A minibinder against a bacterial pyrophosphokinase

The target was 2-amino-4-hydroxy-6-hydroxymethyldihydropteridine pyrophosphokinase from Planctomycetota, or possibly one domain of it: MTARECIAYIALGANLGHPRGMFEDVVRALDAIPGVEVIARSRWHRTAPVGTLDQPDFLNGVVAVRTVLSPEQLWECLCALERRGGRRRSAKNRSGPRTLDLDLLMFGDQTIATDDLTVPHPRMHERAFVLVPLAEIAPFVRHPVLRRSIRELRDAVLATPRKDEPNSVPMSL

The starting design was a minibinder of 65 residues: MYTKEEIMKMFEDFIKKNIKKGPPALAVGSFMGLSIARESGFSEKELKELAKEMVEAYLKIKAEN

The two are predicted to dock like this:
Amino acid sequence: MTARECIAYIALGANLGHPRGMFEDVVRALDAIPGVEVIARSRWHRTAPVGTLDQPDFLNGVVAVRTVLSPEQLWECLCALERRGGRRRSAKNRSGPRTLDLDLLMFGDQTIATDDLTVPHPRMHERAFVLVPLAEIAPFVRHPVLRRSIRELRDAVLATPRKDEPNSVPMSL
Amino acid sequence: MYTKEEIMKMFEDFIKKNIKKGPPALAVGSFMGLSIARESGFSEKELKELAKEMVEAYLKIKAEN
Repeated sequence: MTARECIAYIALGANLGHPRGMFEDVVRALDAIPGVEVIARSRWHRTAPVGTLDQPDFLNGVVAVRTVLSPEQLWECLCALERRGGRRRSAKNRSGPRTLDLDLLMFGDQTIATDDLTVPHPRMHERAFVLVPLAEIAPFVRHPVLRRSIRELRDAVLATPRKDEPNSVPMSL
Repeated sequence: MYTKEEIMKMFEDFIKKNIKKGPPALAVGSFMGLSIARESGFSEKELKELAKEMVEAYLKIKAEN
């Protein structure tokens, strides 16, 4: 029995520390999983503070993987990586900022709504820091619920910026 | 600074302890080992080769357990 391949899109985000090196390590770790291949990656984007003076900068990006894992299996890998990325915090600073966020944005054209996993990600269509890098690698892919291309969703969110969304600036890497 | 042999030993010990978790264990173990290797000055070529060795070791350990 041959597992069917799908293309999944994963958002990466981090503040503080050395997020570029961490992102590269995450990408290599994902690509190493048997049956998972990283097939595209956006540039890394620096998200500048919006309307505040002291919010930390974020780095954001998106990768596409070809995978034979189920959405749940892939999500388990992402959660485990996310937890490991947070281990650099002390036990006393457990409420401090995360060093790594990983989100499953889309998994083929599947719609999943369980207690542990919602796909497509429920907020992706509202977030320029997701849609801008995603549109770099998958502009014509359609959101299976909203029935809009990623490019269309990006253009919509950029035309009506939200106050709680920071500006996204691509970084030379 | 860590050598490739030291990193592979740490990786294999981690995998043996967590083999029942499957792909999540490989993802975490390789992330840890590749992070250490990168901080130890491994080149991109060496990191790619190390990732392949890690997968091979994982599959061997999995087959034996």

The site lay mainly on two helical stretches of the target, Gly21 to Ala32 and Glu76 to Gly85. Met22, Val26, Ala29 and Leu81 formed a nonpolar patch that extended to loop residues Ile33 and Pro34, with the charged Asp25, Arg28 and Arg84 alongside. The binder met it chiefly with its second helix, assisted by the third. All structures and binding outcomes described here were computed, and none was measured.

In the first round, binder Phe31 was changed to Met, and the variant came out far behind the start in the prediction. From the middle of the second helix, the phenyl ring had touched target Met22, Asp25, Val26, Leu81 and Arg84. With methionine the model found no reliable placement for the binder, suggesting that a slim, flexible chain could not stand in for a ring spanning both target helices.

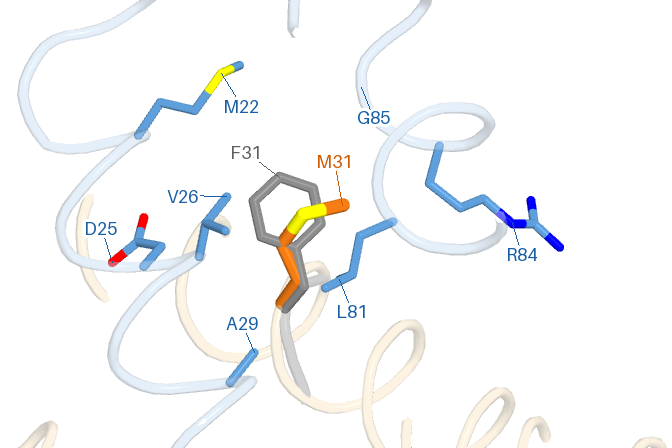
Binder Phe31 to Met is shown near target Met22, Val26, Leu81 and Arg84, with the old side chain gray, the new one orange and target residues blue. Each close-up shows one of several predicted models, with close polar atoms joined by dashes; the text goes by what most predictions agree on, which may be fewer bonds.

Changing Ser30 to Val, also on the binder's second helix, gave a better predicted binder than the start. Serine had only grazed target Ala29 and Ala32, whereas valine rested against both, probably because its methyl groups suited the alanines better than a hydroxyl did. Binder Pro23 also reached target Ile33, while binder Arg38 and Leu47 lost packing against target Asp25 and Arg28, respectively. Val30 was carried forward.

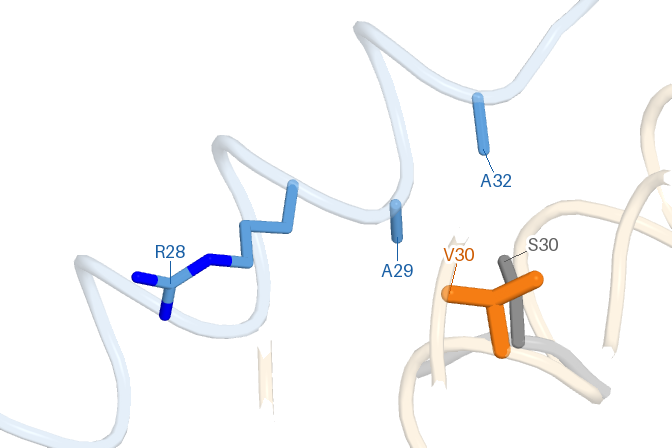
Binder Ser30 to Val is shown beside target Arg28, Ala29 and Ala32.

The next replacement, Arg38 to His further along that helix, was far inferior by the score to the best design so far. Arginine had formed a salt bridge with target Asp25, despite the like charge of target Arg28 nearby. Histidine kept the contact with target Gly21 but offered Asp25 only a hydrogen bond, plausibly a weak substitute from a shorter, mostly neutral side chain.

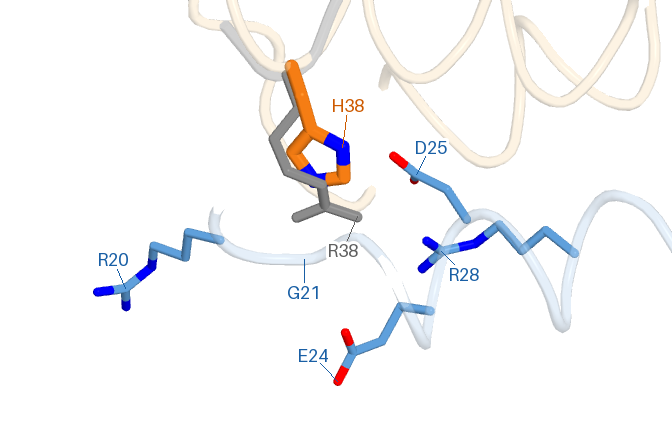
Binder Arg38 to His appears with target Gly21, Asp25 and Arg28.

Binder Ala27 to Gly and Arg38 to Ile were then tried together. By the model, the variant was much less likely to bind, and it had no dependable bound arrangement. Glycine removed the methyl group that had touched target Ile33 and Leu81 and may have loosened the helix, while isoleucine had no charge for target Asp25. Either change could have been responsible.

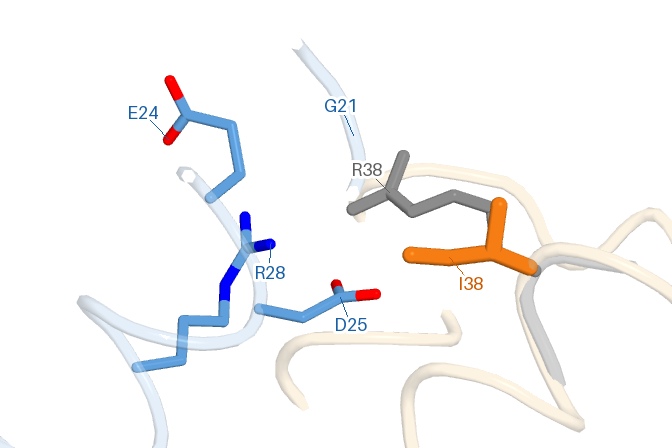
Binder Arg38 to Ile is overlaid on the earlier design's pose, near target Gly21, Asp25 and Arg28.

Another pair on the binder's second helix, Phe31 to Trp and Leu34 to Ile, came out behind in the prediction. Tryptophan kept all the phenylalanine's partners and added target Leu100, and isoleucine touched target Asp25 and Arg28 as leucine had. Some packing was gained elsewhere, though binder Pro23 left target Ile33. The added contacts thus brought no net benefit, and the decline could not be assigned to either replacement.

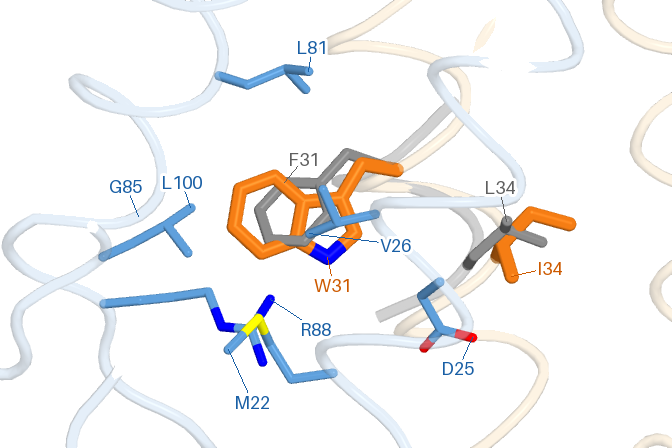
Binder Phe31 to Trp and Leu34 to Ile are drawn with target Met22, Asp25, Val26, Leu81 and Leu100.

With binder Met32 changed to Ile, the design was a poorer predicted binder. Both side chains lay against target Arg84, so the contacts did not explain the difference. Isoleucine branches close to the backbone and may have fitted this helical position less comfortably.

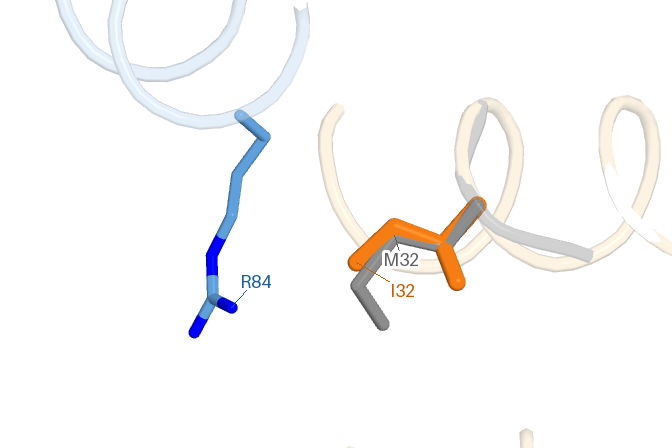
Binder Met32 to Ile is shown next to target Arg84.

The replacement of binder Ser35 by Glu proved far inferior by the score. Serine had made only glancing contact with target Asp25, and the glutamate variant could not be placed with confidence. A longer, negative side chain beside that aspartate probably brought repulsion, crowding or both.

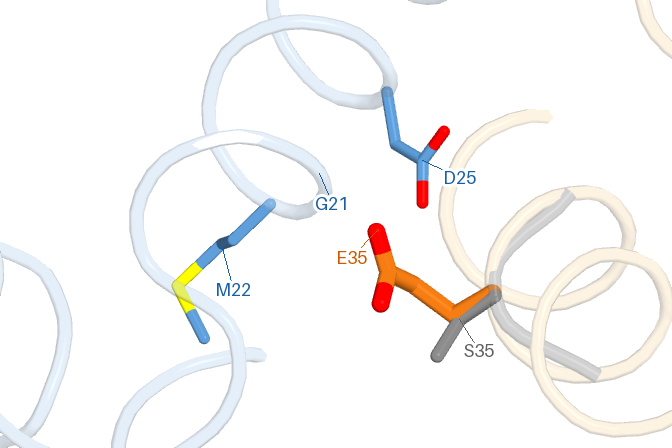
Binder Ser35 to Glu is laid onto the earlier design's pose, beside target Gly21, Met22 and Asp25.

Changing binder Arg38 to Glu left the design much less likely to bind, by the model. No trustworthy complex emerged. The likely cause was the charge reversal, which put an acid where arginine had paired with target Asp25. Any attraction to target Arg28 apparently failed to compensate.

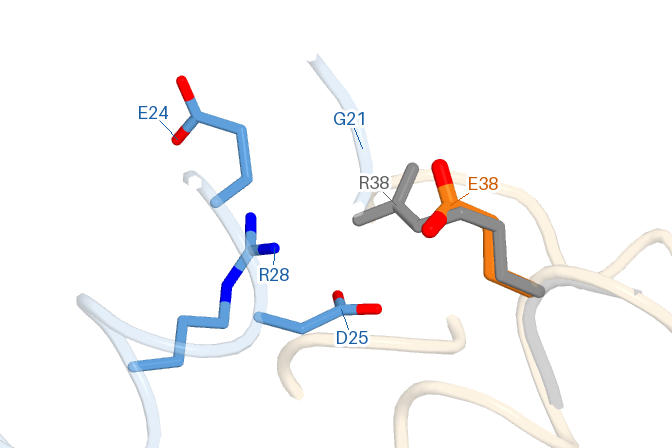
Binder Arg38 to Glu is superimposed on the earlier design's pose, with target Glu24, Asp25 and Arg28.

Binder Phe31 to Met was then tried with Val30 present, and it came out behind the best design so far in the prediction. This time a complex was modelled, in which methionine retained target Val26, Leu81 and Arg84 but gave up Met22, Asp25 and Gly85. The smaller footprint supported the idea that the ring's breadth mattered.

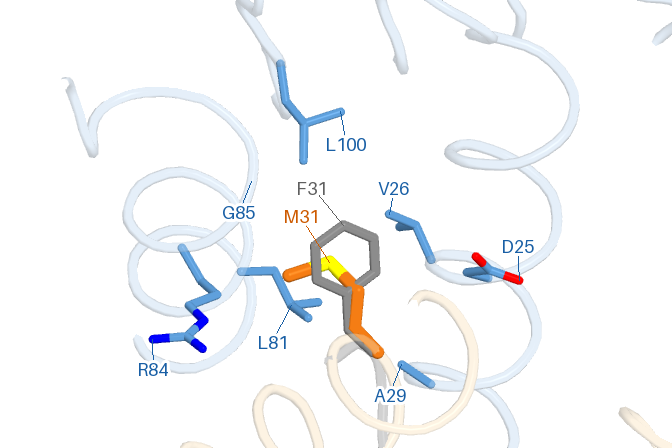
Binder Phe31 to Met appears among target Asp25, Val26, Leu81, Arg84 and Gly85.

On the binder's first helix, Lys21 was changed to Glu, and the result was superior by the score. Lysine had had no lasting partner on the target, whereas glutamate formed a salt bridge with Arg84. That target arginine now lay against binder Phe14 instead of Phe31 and Met32. Opposite charges probably accounted for the gain, and Glu21 joined Val30 in the best design so far.

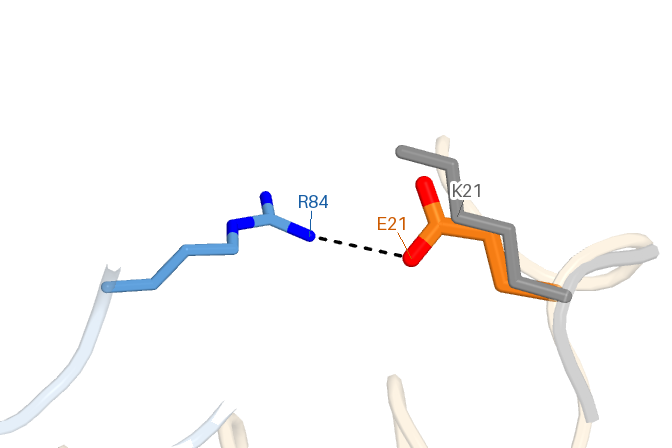
Binder Lys21 to Glu is drawn with target Arg84.

The following round combined binder Glu21 to Gln with Arg38 to Lys and produced a much poorer predicted binder. The neutral glutamine lost the bridge to target Arg84, which returned from binder Phe14 to Phe31 and Met32. Lysine still paired with target Asp25 and hydrogen-bonded to the backbone of target Gly21, but binder Leu34 lost touch with Asp25. The cost could have come from the missing acid, the missing guanidinium group or both.

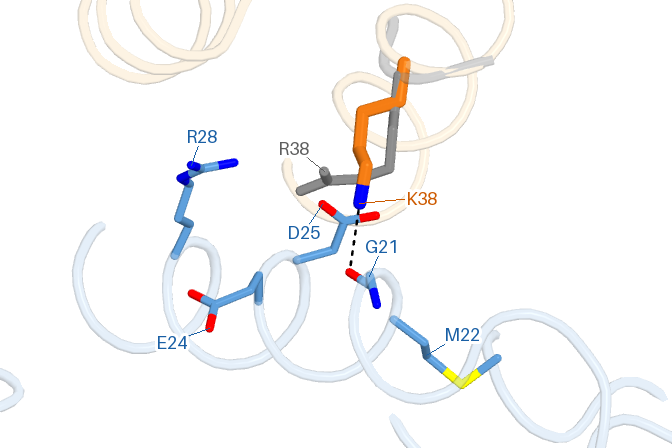
Binder Arg38 to Lys is shown near target Gly21, Asp25 and Arg28.

Val28 to Ile, on the binder's second helix, came out far behind in the prediction. Both residues touched target Ala80 and Arg84, but with isoleucine Arg84 lost its bridge to binder Glu21 and its contact with binder Phe14. One extra carbon may have been enough to disturb the fit around the arginine.

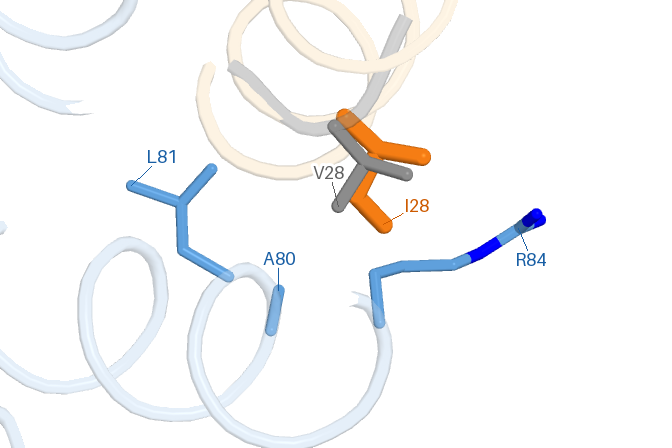
Binder Val28 to Ile appears beside target Ala80, Leu81 and Arg84.

When binder Arg38 was changed to Leu, the variant was far inferior by the score, and the model settled on no convincing complex. Leucine suits a helix but cannot form arginine's salt bridge with target Asp25, which again pointed to a need for reach and positive charge.

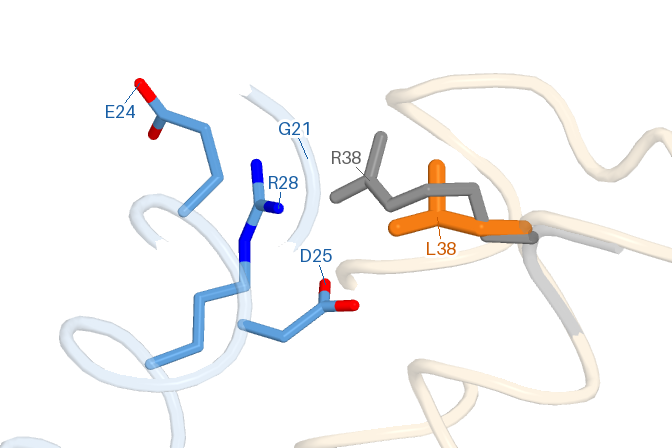
Binder Arg38 to Leu is overlaid on the earlier design's pose, by target Gly21, Asp25 and Arg28.

Leu26 to Met on the binder's second helix was paired with Val55 to Ser on its third. By the model, this design was more likely to bind. Leucine had touched target Pro34, whereas methionine lay on Ala32 and Ile33, and serine kept little of valine's contact with Ala32. Binder Tyr58 now met target Pro34, binder Pro23 reached target Leu69, and binder Phe31 regained target Arg84. That arginine lost binder Phe14 and the bridge to Glu21, so the bridge was dispensable in this setting. Closer packing around the target's loops may have explained the gain, though neither replacement was tested alone. Both were carried forward.

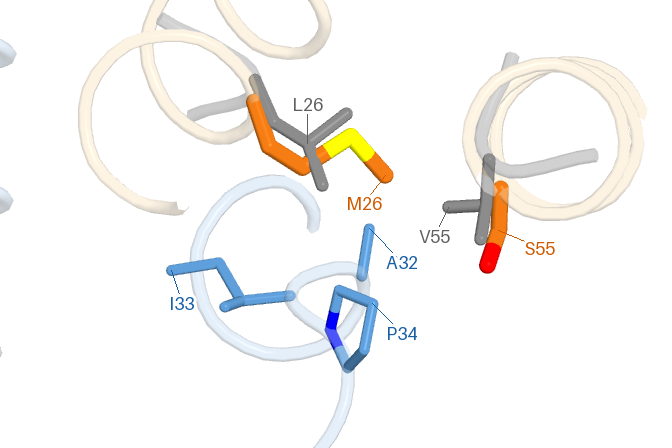
Binder Leu26 to Met and Val55 to Ser are shown with target Ala32, Ile33 and Pro34.

Changing Pro23 to Leu, at the start of the binder's second helix, left the design about level in the prediction. Leucine kept target Ile33 and Leu69 and added Pro34, and binder Ser55 hydrogen-bonded to the backbone of target Ala32. These additions brought no clear advantage, and proline stayed.

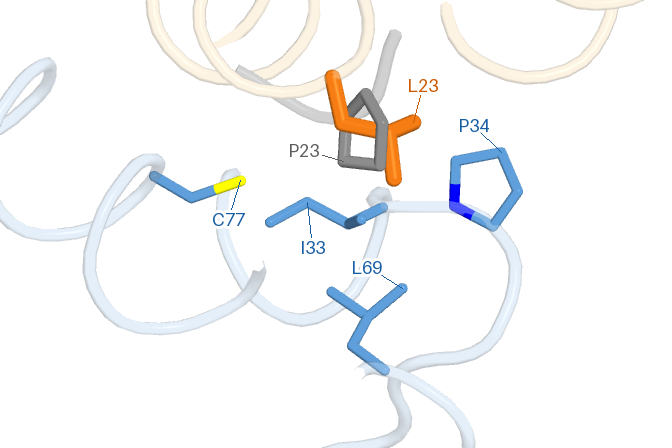
Binder Pro23 to Leu is drawn near target Ile33, Pro34 and Leu69.

Binder Val30 to Arg, together with Ala51 to Ser on the third helix, made a much poorer predicted binder, with no reliable position on the target. Valine had fitted against target Ala29 and Ala32, while Ala51 had only brushed target Arg28. A long, charged side chain on the two alanines seemed the likelier cause, although the serine could not be excluded.

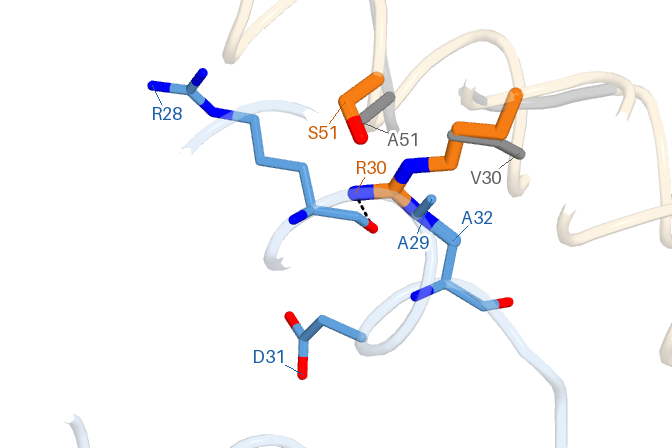
Binder Val30 to Arg and Ala51 to Ser appear with target Arg28, Ala29 and Ala32.

The best design overall carried Lys21 to Glu, Leu26 to Met, Ser30 to Val and Val55 to Ser. It came out far ahead of the start in the prediction, with a confidently modelled interface. Its sequence was: MYTKEEIMKMFEDFIKKNIKEGPPAMAVGVFMGLSIARESGFSEKELKELAKEMSEAYLKIKAEN

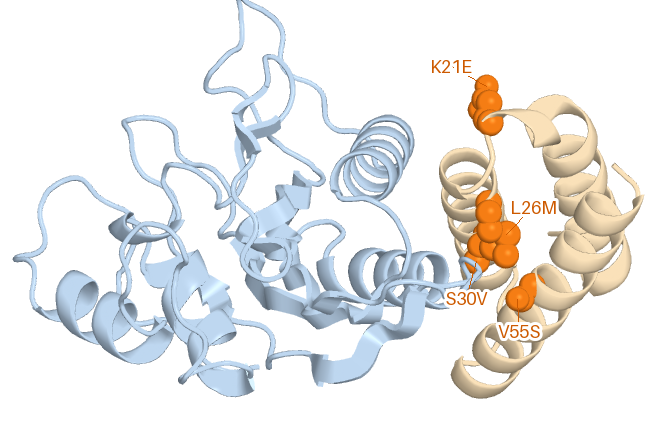
The final complex is shown with the target pale blue, the binder pale orange and the side chains that differ from the start as orange spheres.

Against this target, the predictions favored a helix with a closely fitted nonpolar face. Its center was binder Phe31, spanning both target helices, with Val30 on target Ala29 and Ala32 and Ala27 on target Ile33 and Leu81. Beside target Arg84, binder Val28 and Met32 were each preferred to isoleucine. Near the target's loops, binder Met26 and Ser55 were favored as a pair, and position 23 accepted proline or leucine.

Around that face, the predictions favored complementary charges, above all binder Arg38 for target Asp25. Glutamate was preferred to lysine at binder position 21, although its salt bridge did not persist, and binder Glu44 paired with target Arg28 but was never varied. The binder changes to avoid, by the model, were giving up Arg38, placing an acid near target Asp25, trading the ring at position 31 for methionine, enlarging Val28 and, less certainly, putting a bulky charged residue at position 30.